# A nanobody at the surface of endoribonuclease YbeY

The nanobody covered a mixed surface on bacterial endoribonuclease YbeY, where hydrophobic side chains from helix and strand lay beside loops rich in aspartate and lysine. All structures and binding outcomes were computed rather than measured.

Target sequence: MIFHIVNVLISQDEDIDLKINESDLTRCTRHINKELKTFRSKNPCLTVSLRFTSVKNMKKLNFSFSGVNKETNVLSFAPDLKEKDEKDNYVGDVAICVDVLKREAKHQNKDFLDHLLHLFTHGVLHLLGYTHGSDGKASEMEALEKQVLKKLGIEDPYQIEL

Starting nanobody: EVQLVESGGGLVQPGGSLRLSCVGSGRTDSIYSTGWYRQAPGQEPEFLARIGYFGAIKYADSVKGRFTISRDLAKSTVYLQMDYLKPEDTAVYYCNARLVRNRDEAWGQGTQVTVSS

Folding the sequences together gives this model.
Amino acid sequence: MIFHIVNVLISQDEDIDLKINESDLTRCTRHINKELKTFRSKNPCLTVSLRFTSVKNMKKLNFSFSGVNKETNVLSFAPDLKEKDEKDNYVGDVAICVDVLKREAKHQNKDFLDHLLHLFTHGVLHLLGYTHGSDGKASEMEALEKQVLKKLGIEDPYQIEL
Amino acid sequence: EVQLVESGGGLVQPGGSLRLSCVGSGRTDSIYSTGWYRQAPGQEPEFLARIGYFGAIKYADSVKGRFTISRDLAKSTVYLQMDYLKPEDTAVYYCNARLVRNRDEAWGQGTQVTVSS
Repeated sequence: MIFHIVNVLISQDEDIDLKINESDLTRCTRHINKELKTFRSKNPCLTVSLRFTSVKNMKKLNFSFSGVNKETNVLSFAPDLKEKDEKDNYVGDVAICVDVLKREAKHQNKDFLDHLLHLFTHGVLHLLGYTHGSDGKASEMEALEKQVLKKLGIEDPYQIEL
Repeated sequence: EVQLVESGGGLVQPGGSLRLSCVGSGRTDSIYSTGWYRQAPGQEPEFLARIGYFGAIKYADSVKGRFTISRDLAKSTVYLQMDYLKPEDTAVYYCNARLVRNRDEAWGQGTQVTVSS
């Protein structure tokens, strides 16, 4: 039986000392894979890099790739998956700014890990071709995020947008 | 515009080693990831290894443990260290850059590796 898998390679900037339980990320990727099966007839096996970084480095990244000299919570770097070698399935990177993550969790009264898993799920879906800018695709992306987070026991992050 | 130039190929005996280099020039700031492929005559191209923007690495199962990808960002160069070479490793080796936007790719012209006694 062929499974749809998102493999995650984790790294941090030298000045970041974030302790992450890998089992939480593994649970998250398992649920992403289950929801992708629901929304897609077949998905390739994918490898994604997850990088935890600082405000300073996130500003540099965002400027380099988007021309915006401002930090953001999560940034995804990927080509679209339309044409990929089945064996060359390293498809992109997700960068999460640790200080923005902490600030947002505090301001939104969210558990730190819950917010981290939301941002990670968001970044992965963006790598897979979902976007916020399209009405239909934004709704599909938010529905997938909601289902993944629900399986993890995390409250719907879009509740107030009824 | 990105140009890639491979070097380091040649003739080597079985069991030997070679280190390939892929030097980028032009708009190298547009390179998202760099990988290595090879193609033997009459065969489909075979993926070998890829290094991502943050340095994460993926190898094909066929070369894991024998080949090592690395890079020197200051020199805009990606390397492929090939150890314990076998006659079946004989091929033209190409480096490939995936670029931000448009999903464009850049390919080098290739470097010949021949493993023979």

Residues are numbered sequentially along each chain, not by an antibody scheme. Every swap was in the binder, and each mutant was built on and compared with the reference, the best design up to that point.

## 1. Phe54→Leu, Arg98→Met, Arg103→Lys

Phe54 in CDR2 lay among the target's Arg51, Leu61, Phe77, Asp93 and Ala95. In CDR3, Arg98 paired with target Asp88, and Arg103 touched Pro79 and Asp80. The mutant was predicted to lower affinity, so the starting design remained the reference. No reliable pose emerged; losing the ring or the salt bridge may have mattered.

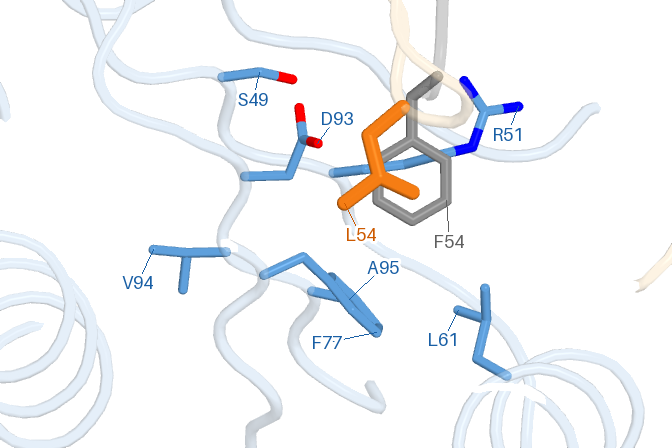
Phe54→Leu near target Arg51, Leu61 and Phe77, with the old side chain gray, the new one orange and target residues blue. Throughout, dashed lines are the polar contacts of just the one model drawn; the text follows the consensus of the predictions, so the two can differ.

## 2. Gly52→Tyr

Gly52 in CDR2 only grazed target Tyr90. Predicted recognition improved, and this mutant became the reference. The tyrosine rested against Tyr90 and hydrogen-bonded to target Asp88. Filling this space apparently outweighed losses elsewhere, including a hydrogen bond from binder Tyr37 to Asp88.

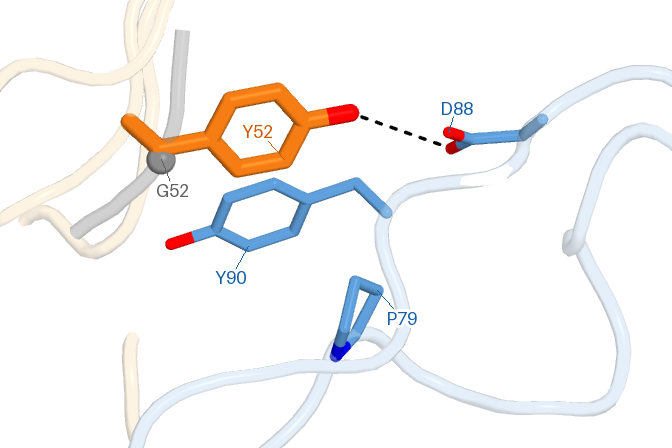
Gly52→Tyr beside target Pro79, Asp88 and Tyr90.

## 3. Tyr32→Trp, Phe54→Tyr

Tyr32 in CDR1 lay against target Phe77, Ala78 and Pro79 and hydrogen-bonded to Asp93, while Phe54 met Arg51, Leu61, Phe77 and Asp93. The computed verdict was greatly reduced binding. The mutant could not be placed with confidence, but both swaps added bulk where room may have been scarce.

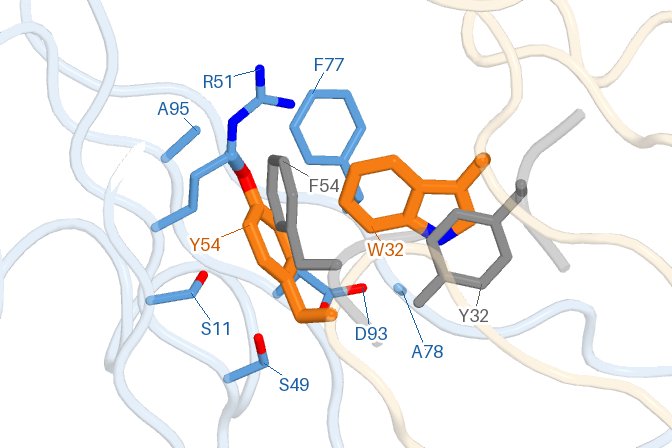
Tyr32→Trp and Phe54→Tyr near target Arg51, Phe77 and Asp93.

## 4. Tyr32→Gln, Tyr53→Trp, Arg101→His

Tyr32 bonded to target Asp93, Tyr53 in CDR2 touched target Leu61, and Arg101 in CDR3 leaned on Ser64 and Phe65. The swaps rendered the modelled binder far less potent. Its pose was uncertain, though glutamine plausibly lacked the broad packing face of tyrosine.

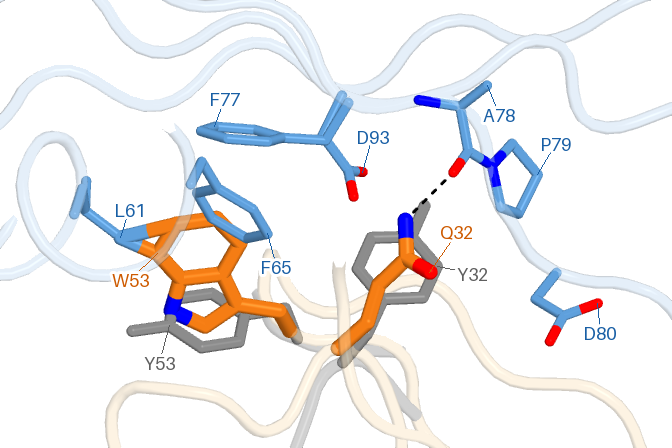
Tyr32→Gln and Tyr53→Trp near target Leu61, Phe77 and Asp93.

## 5. Tyr52→Phe, Phe54→Tyr

Tyr52 donated a hydrogen bond to target Asp88, and Phe54 adjoined target Leu61 and Phe77. The prediction was a large loss, with no dependable pose. One ring had lost a hydroxyl and the other had gained one in partly hydrophobic surroundings; either could have been costly.

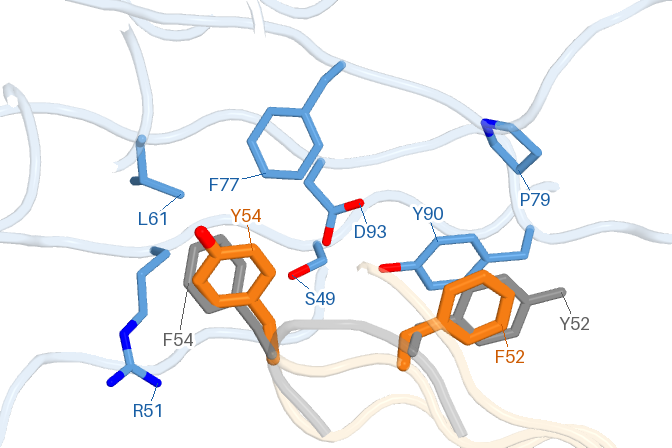
Tyr52→Phe and Phe54→Tyr, laid onto the earlier design's pose, near target Leu61, Phe77 and Tyr90.

## 6. Val100→Leu

Val100 in CDR3 touched target Ser64 and Phe65. The swap was predicted to roughly preserve affinity and was not kept. Leucine reached target Phe77 instead, while binder Tyr32 left Ala78 and binder Arg101 left Phe65, suggesting an even trade.

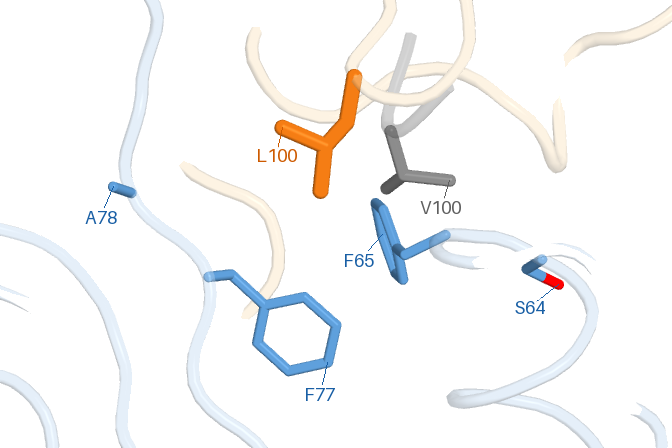
Val100→Leu among target Ser64, Phe65 and Phe77.

## 7. Tyr32→Phe, Val100→Phe, Arg101→Leu

Tyr32 bonded to target Asp93, while Val100 and Arg101 shared target Ser64 and Phe65. Modelled recognition was far poorer than in the reference, and the pose was unresolved. Phenylalanine at 32 had no hydroxyl to offer Asp93, although the CDR3 swaps could also have been responsible.

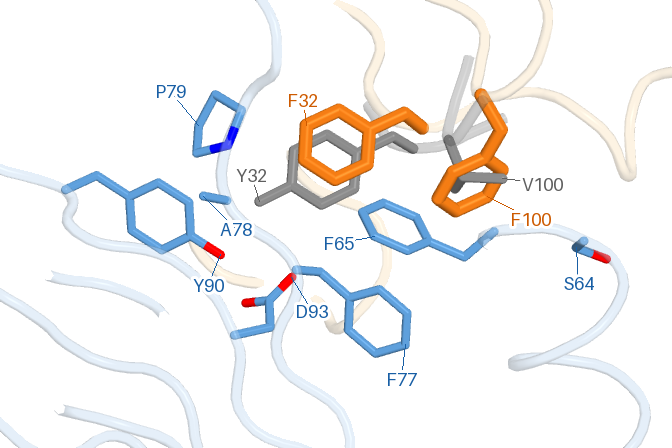
Tyr32→Phe and Val100→Phe near target Phe65, Phe77 and Asp93.

## 8. Tyr32→Ile, Arg103→Tyr

Tyr32 covered target Phe77 through Pro79, and Arg103 formed a salt bridge with target Asp80. The verdict was much weaker predicted binding. No trustworthy pose showed whether the missing ring at 32 or the missing charge at 103 mattered more.

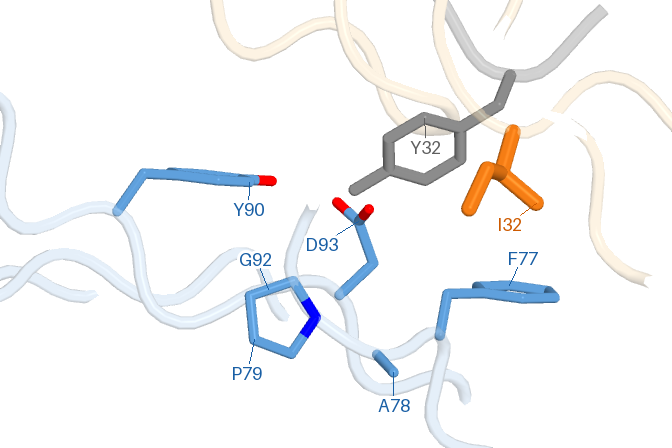
Tyr32→Ile beside target Phe77, Pro79 and Asp93.

## 9. Tyr32→Met, Lys58→Ser

Tyr32 engaged target Phe77 and Asp93, whereas Lys58 in CDR2 merely brushed target Asp88 and Asn89. The pair left the binder far less potent in the model, without a clear pose. Since the lysine had made so little contact, Tyr32 was the likelier loss.

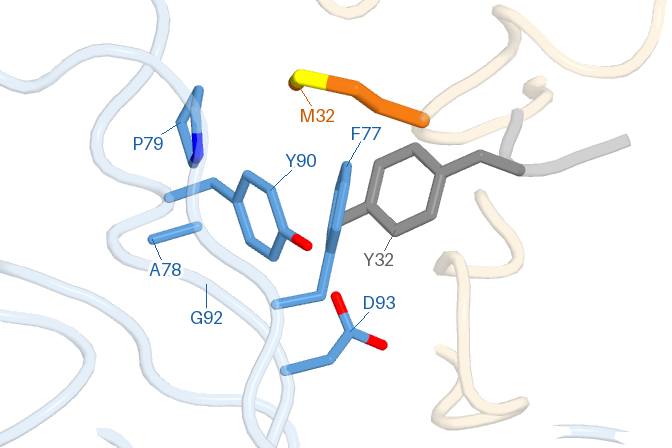
Tyr32→Met beside target Phe77, Pro79 and Asp93.

## 10. Arg98→Lys, Arg103→His

Arg98 now scarcely reached target Glu83, and Arg103 paired with target Asp80. The computed result was about neutral, and the reference stood. Lys98 stayed peripheral, while His103 met target Pro79 and hydrogen-bonded to its backbone, perhaps compensating for the salt bridge.

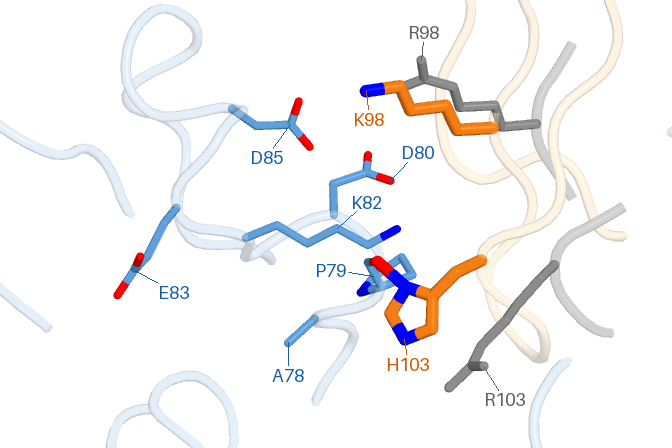
Arg98→Lys and Arg103→His near target Pro79, Asp80 and Glu83.

## 11. Asp29→Phe, Lys58→Phe, Arg101→Leu

Asp29 in CDR1 skimmed target Ser64, Lys58 skimmed target Asp88 and Asn89, and Arg101 rested on Ser64 and Phe65. The mutant was classed as sharply lowering predicted affinity. No convincing pose explained this, though exchanging three charges for hydrophobic groups may have suited these polar edges poorly.

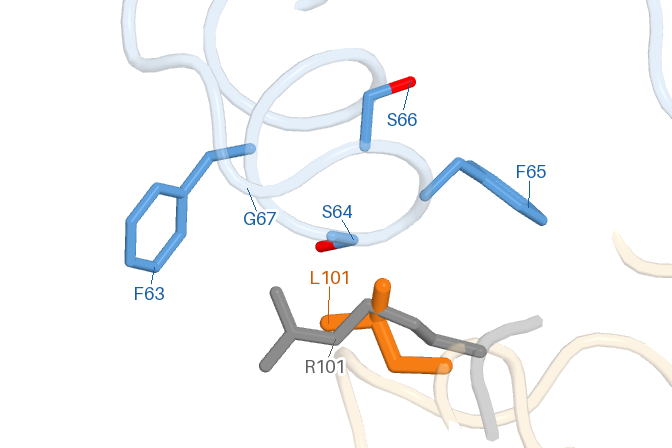
Arg101→Leu near target Phe63, Ser64 and Phe65.

## 12. Lys58→Arg, Val100→Leu

Lys58 sat at the fringe of target Asp88 and Asn89, and Val100 touched target Ser64 and Phe65. Predicted recognition improved, and both swaps entered the reference. Arg58 hydrogen-bonded to target Thr47 and lay against Asp88, while Leu100 spanned target Phe65 and Phe77. Because the leucine alone had been neutral, the gain probably came from arginine's longer reach, by itself or together with the leucine.

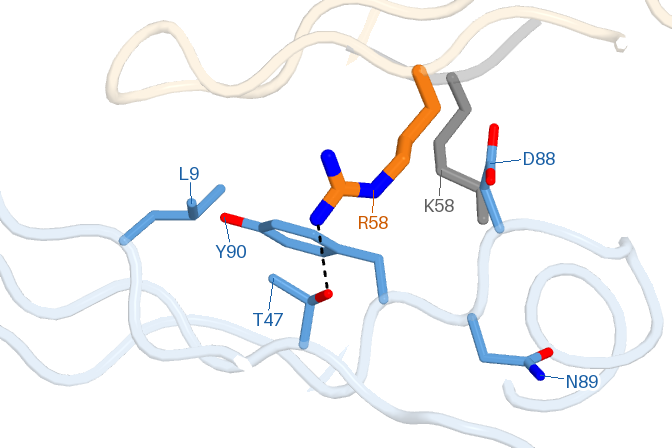
Lys58→Arg beside target Thr47, Asp88 and Asn89.

## 13. Tyr32→Glu, Arg58→Lys

Tyr32 now touched target Phe65, Phe77 and Pro79 and still bonded to Asp93; Arg58 bonded to target Thr47. The modelled verdict was greatly reduced binding, with no settled pose. Only Glu32 distinguished this design from the tolerated mutant 6, which implicated that swap. It removed the ring and probably set a negative charge against Asp93.

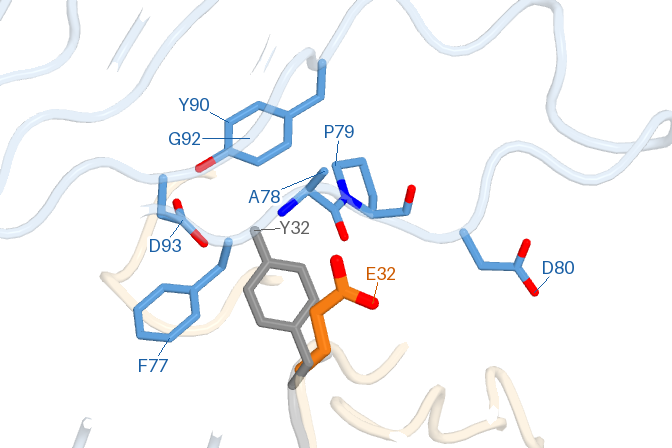
Tyr32→Glu near target Phe77, Pro79 and Asp93.

## 14. Asp29→Leu, Arg58→Phe, Leu100→Thr

Asp29 grazed target Ser64, Arg58 met target Thr47 and Asp88, and Leu100 bridged target Phe65 and Phe77. The swaps made the binder far less potent by prediction. In a shifted pose, Leu29 had no lasting contact, Phe58 touched target Leu9, Asp88 and Tyr90, and Thr100 moved to Pro79. Binder Tyr32 lost its bond to Asp93, so the new packing apparently failed to repay the disruption.

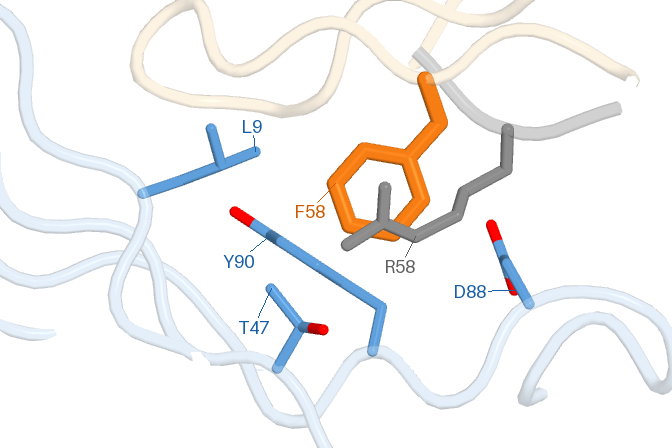
Arg58→Phe among target Leu9, Thr47, Asp88 and Tyr90.

## 15. Ile31→Phe, Tyr32→Asp

Ile31 in CDR1 lightly touched target Phe65, and Tyr32 bonded to target Asp93. The calculation gave a large loss and no credible pose. Aspartate, like glutamate, probably sacrificed packing and repelled Asp93, although Phe31 may have contributed.

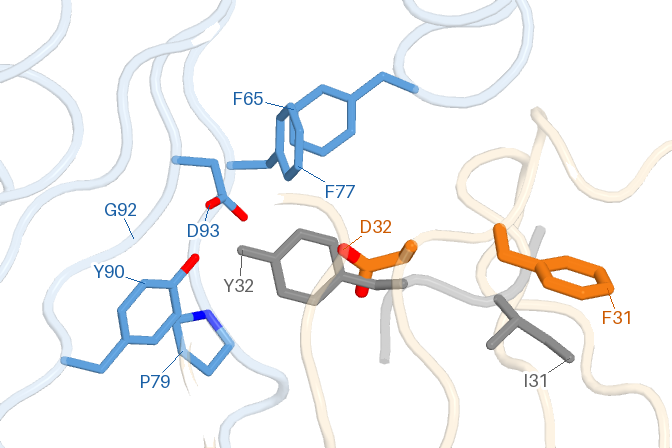
Ile31→Phe and Tyr32→Asp near target Phe65, Phe77 and Asp93.

## 16. Tyr32→Arg, Arg98→Asn

Tyr32 lay against target Phe77 and Asp93, while Arg98 now formed a salt bridge with target Glu83. The mutant was predicted to lower affinity greatly, and its placement was doubtful. A positive charge near Asp93 seemed no substitute for the ring, though the effect of Asn98 could not be separated.

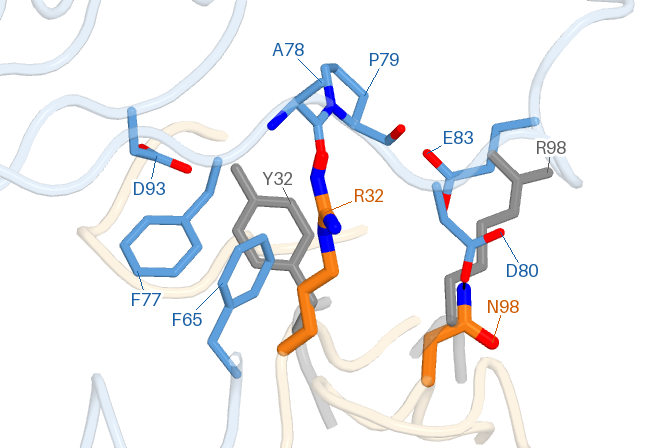
Tyr32→Arg and Arg98→Asn near target Phe77, Glu83 and Asp93.

## 17. Tyr53→Leu, Arg98→Ile, Asp104→Ala

Tyr53 rested on target Leu61 and Phe65, Arg98 paired with target Glu83, and Asp104 in CDR3 had no stable contact. Computed recognition improved, making this mutant the reference. The pose shifted: Leu53 met target Leu61 and Phe77, Ile98 touched target Asp80, and Ala104 remained unengaged. Binder Tyr32 gained a hydrogen bond to the Phe77 backbone, and binder Tyr52 and Asp61 reached target Pro79 and Lys87, respectively. Smaller side chains may have allowed better seating, but no single swap could be credited.

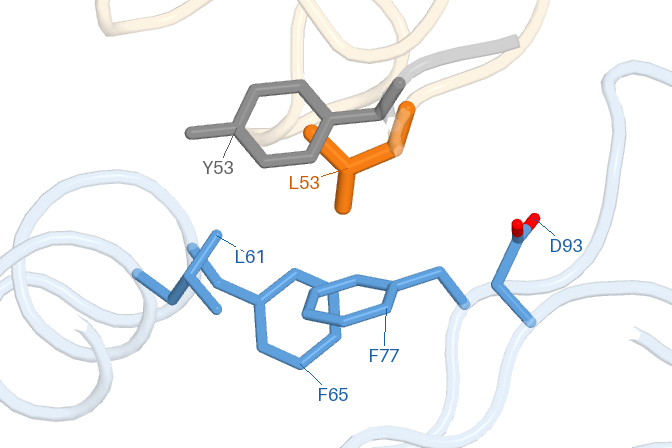
Tyr53→Leu among target Leu61, Phe65 and Phe77.

## The resulting design

Mutant 17 was the best overall, carrying Gly52→Tyr, Tyr53→Leu, Lys58→Arg, Arg98→Ile, Val100→Leu and Asp104→Ala. It was predicted to bind far better than the start, with moderate confidence in its interface.

Final nanobody: EVQLVESGGGLVQPGGSLRLSCVGSGRTDSIYSTGWYRQAPGQEPEFLARIYLFGAIRYADSVKGRFTISRDLAKSTVYLQMDYLKPEDTAVYYCNAILLRNRAEAWGQGTQVTVSS

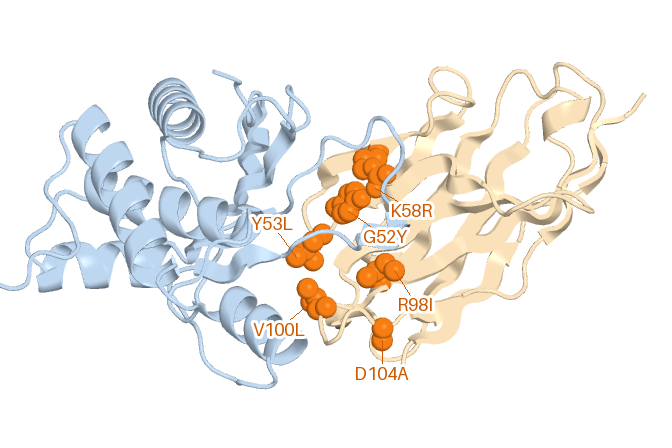
The final complex, with the target pale blue, the binder pale orange and side chains that differ from the start as orange spheres.

## What the predictions favored

The predictions favored an aromatic core. Binder Tyr32 covered target Phe77 through Pro79 and bonded to Asp93, binder Phe54 adjoined target Arg51 and Leu61, and binder Tyr52 filled space beside target Tyr90. Leucines at binder positions 53 and 100 suited the hydrophobic patch of target Leu61, Phe65 and Phe77. At the acidic edge, arginine was favored at 58, where it finally paired with target Asp85 and Asp88, while binder Arg50 paired with Glu83. The arginines at 98 and 103 appeared replaceable in some combinations.

The predictions argued against replacing binder Tyr32, disturbing Phe54 or Arg101, or putting phenylalanine at 58. Every such mutant fared worse, although each carried other swaps, and the evidence was firmest for keeping Tyr32.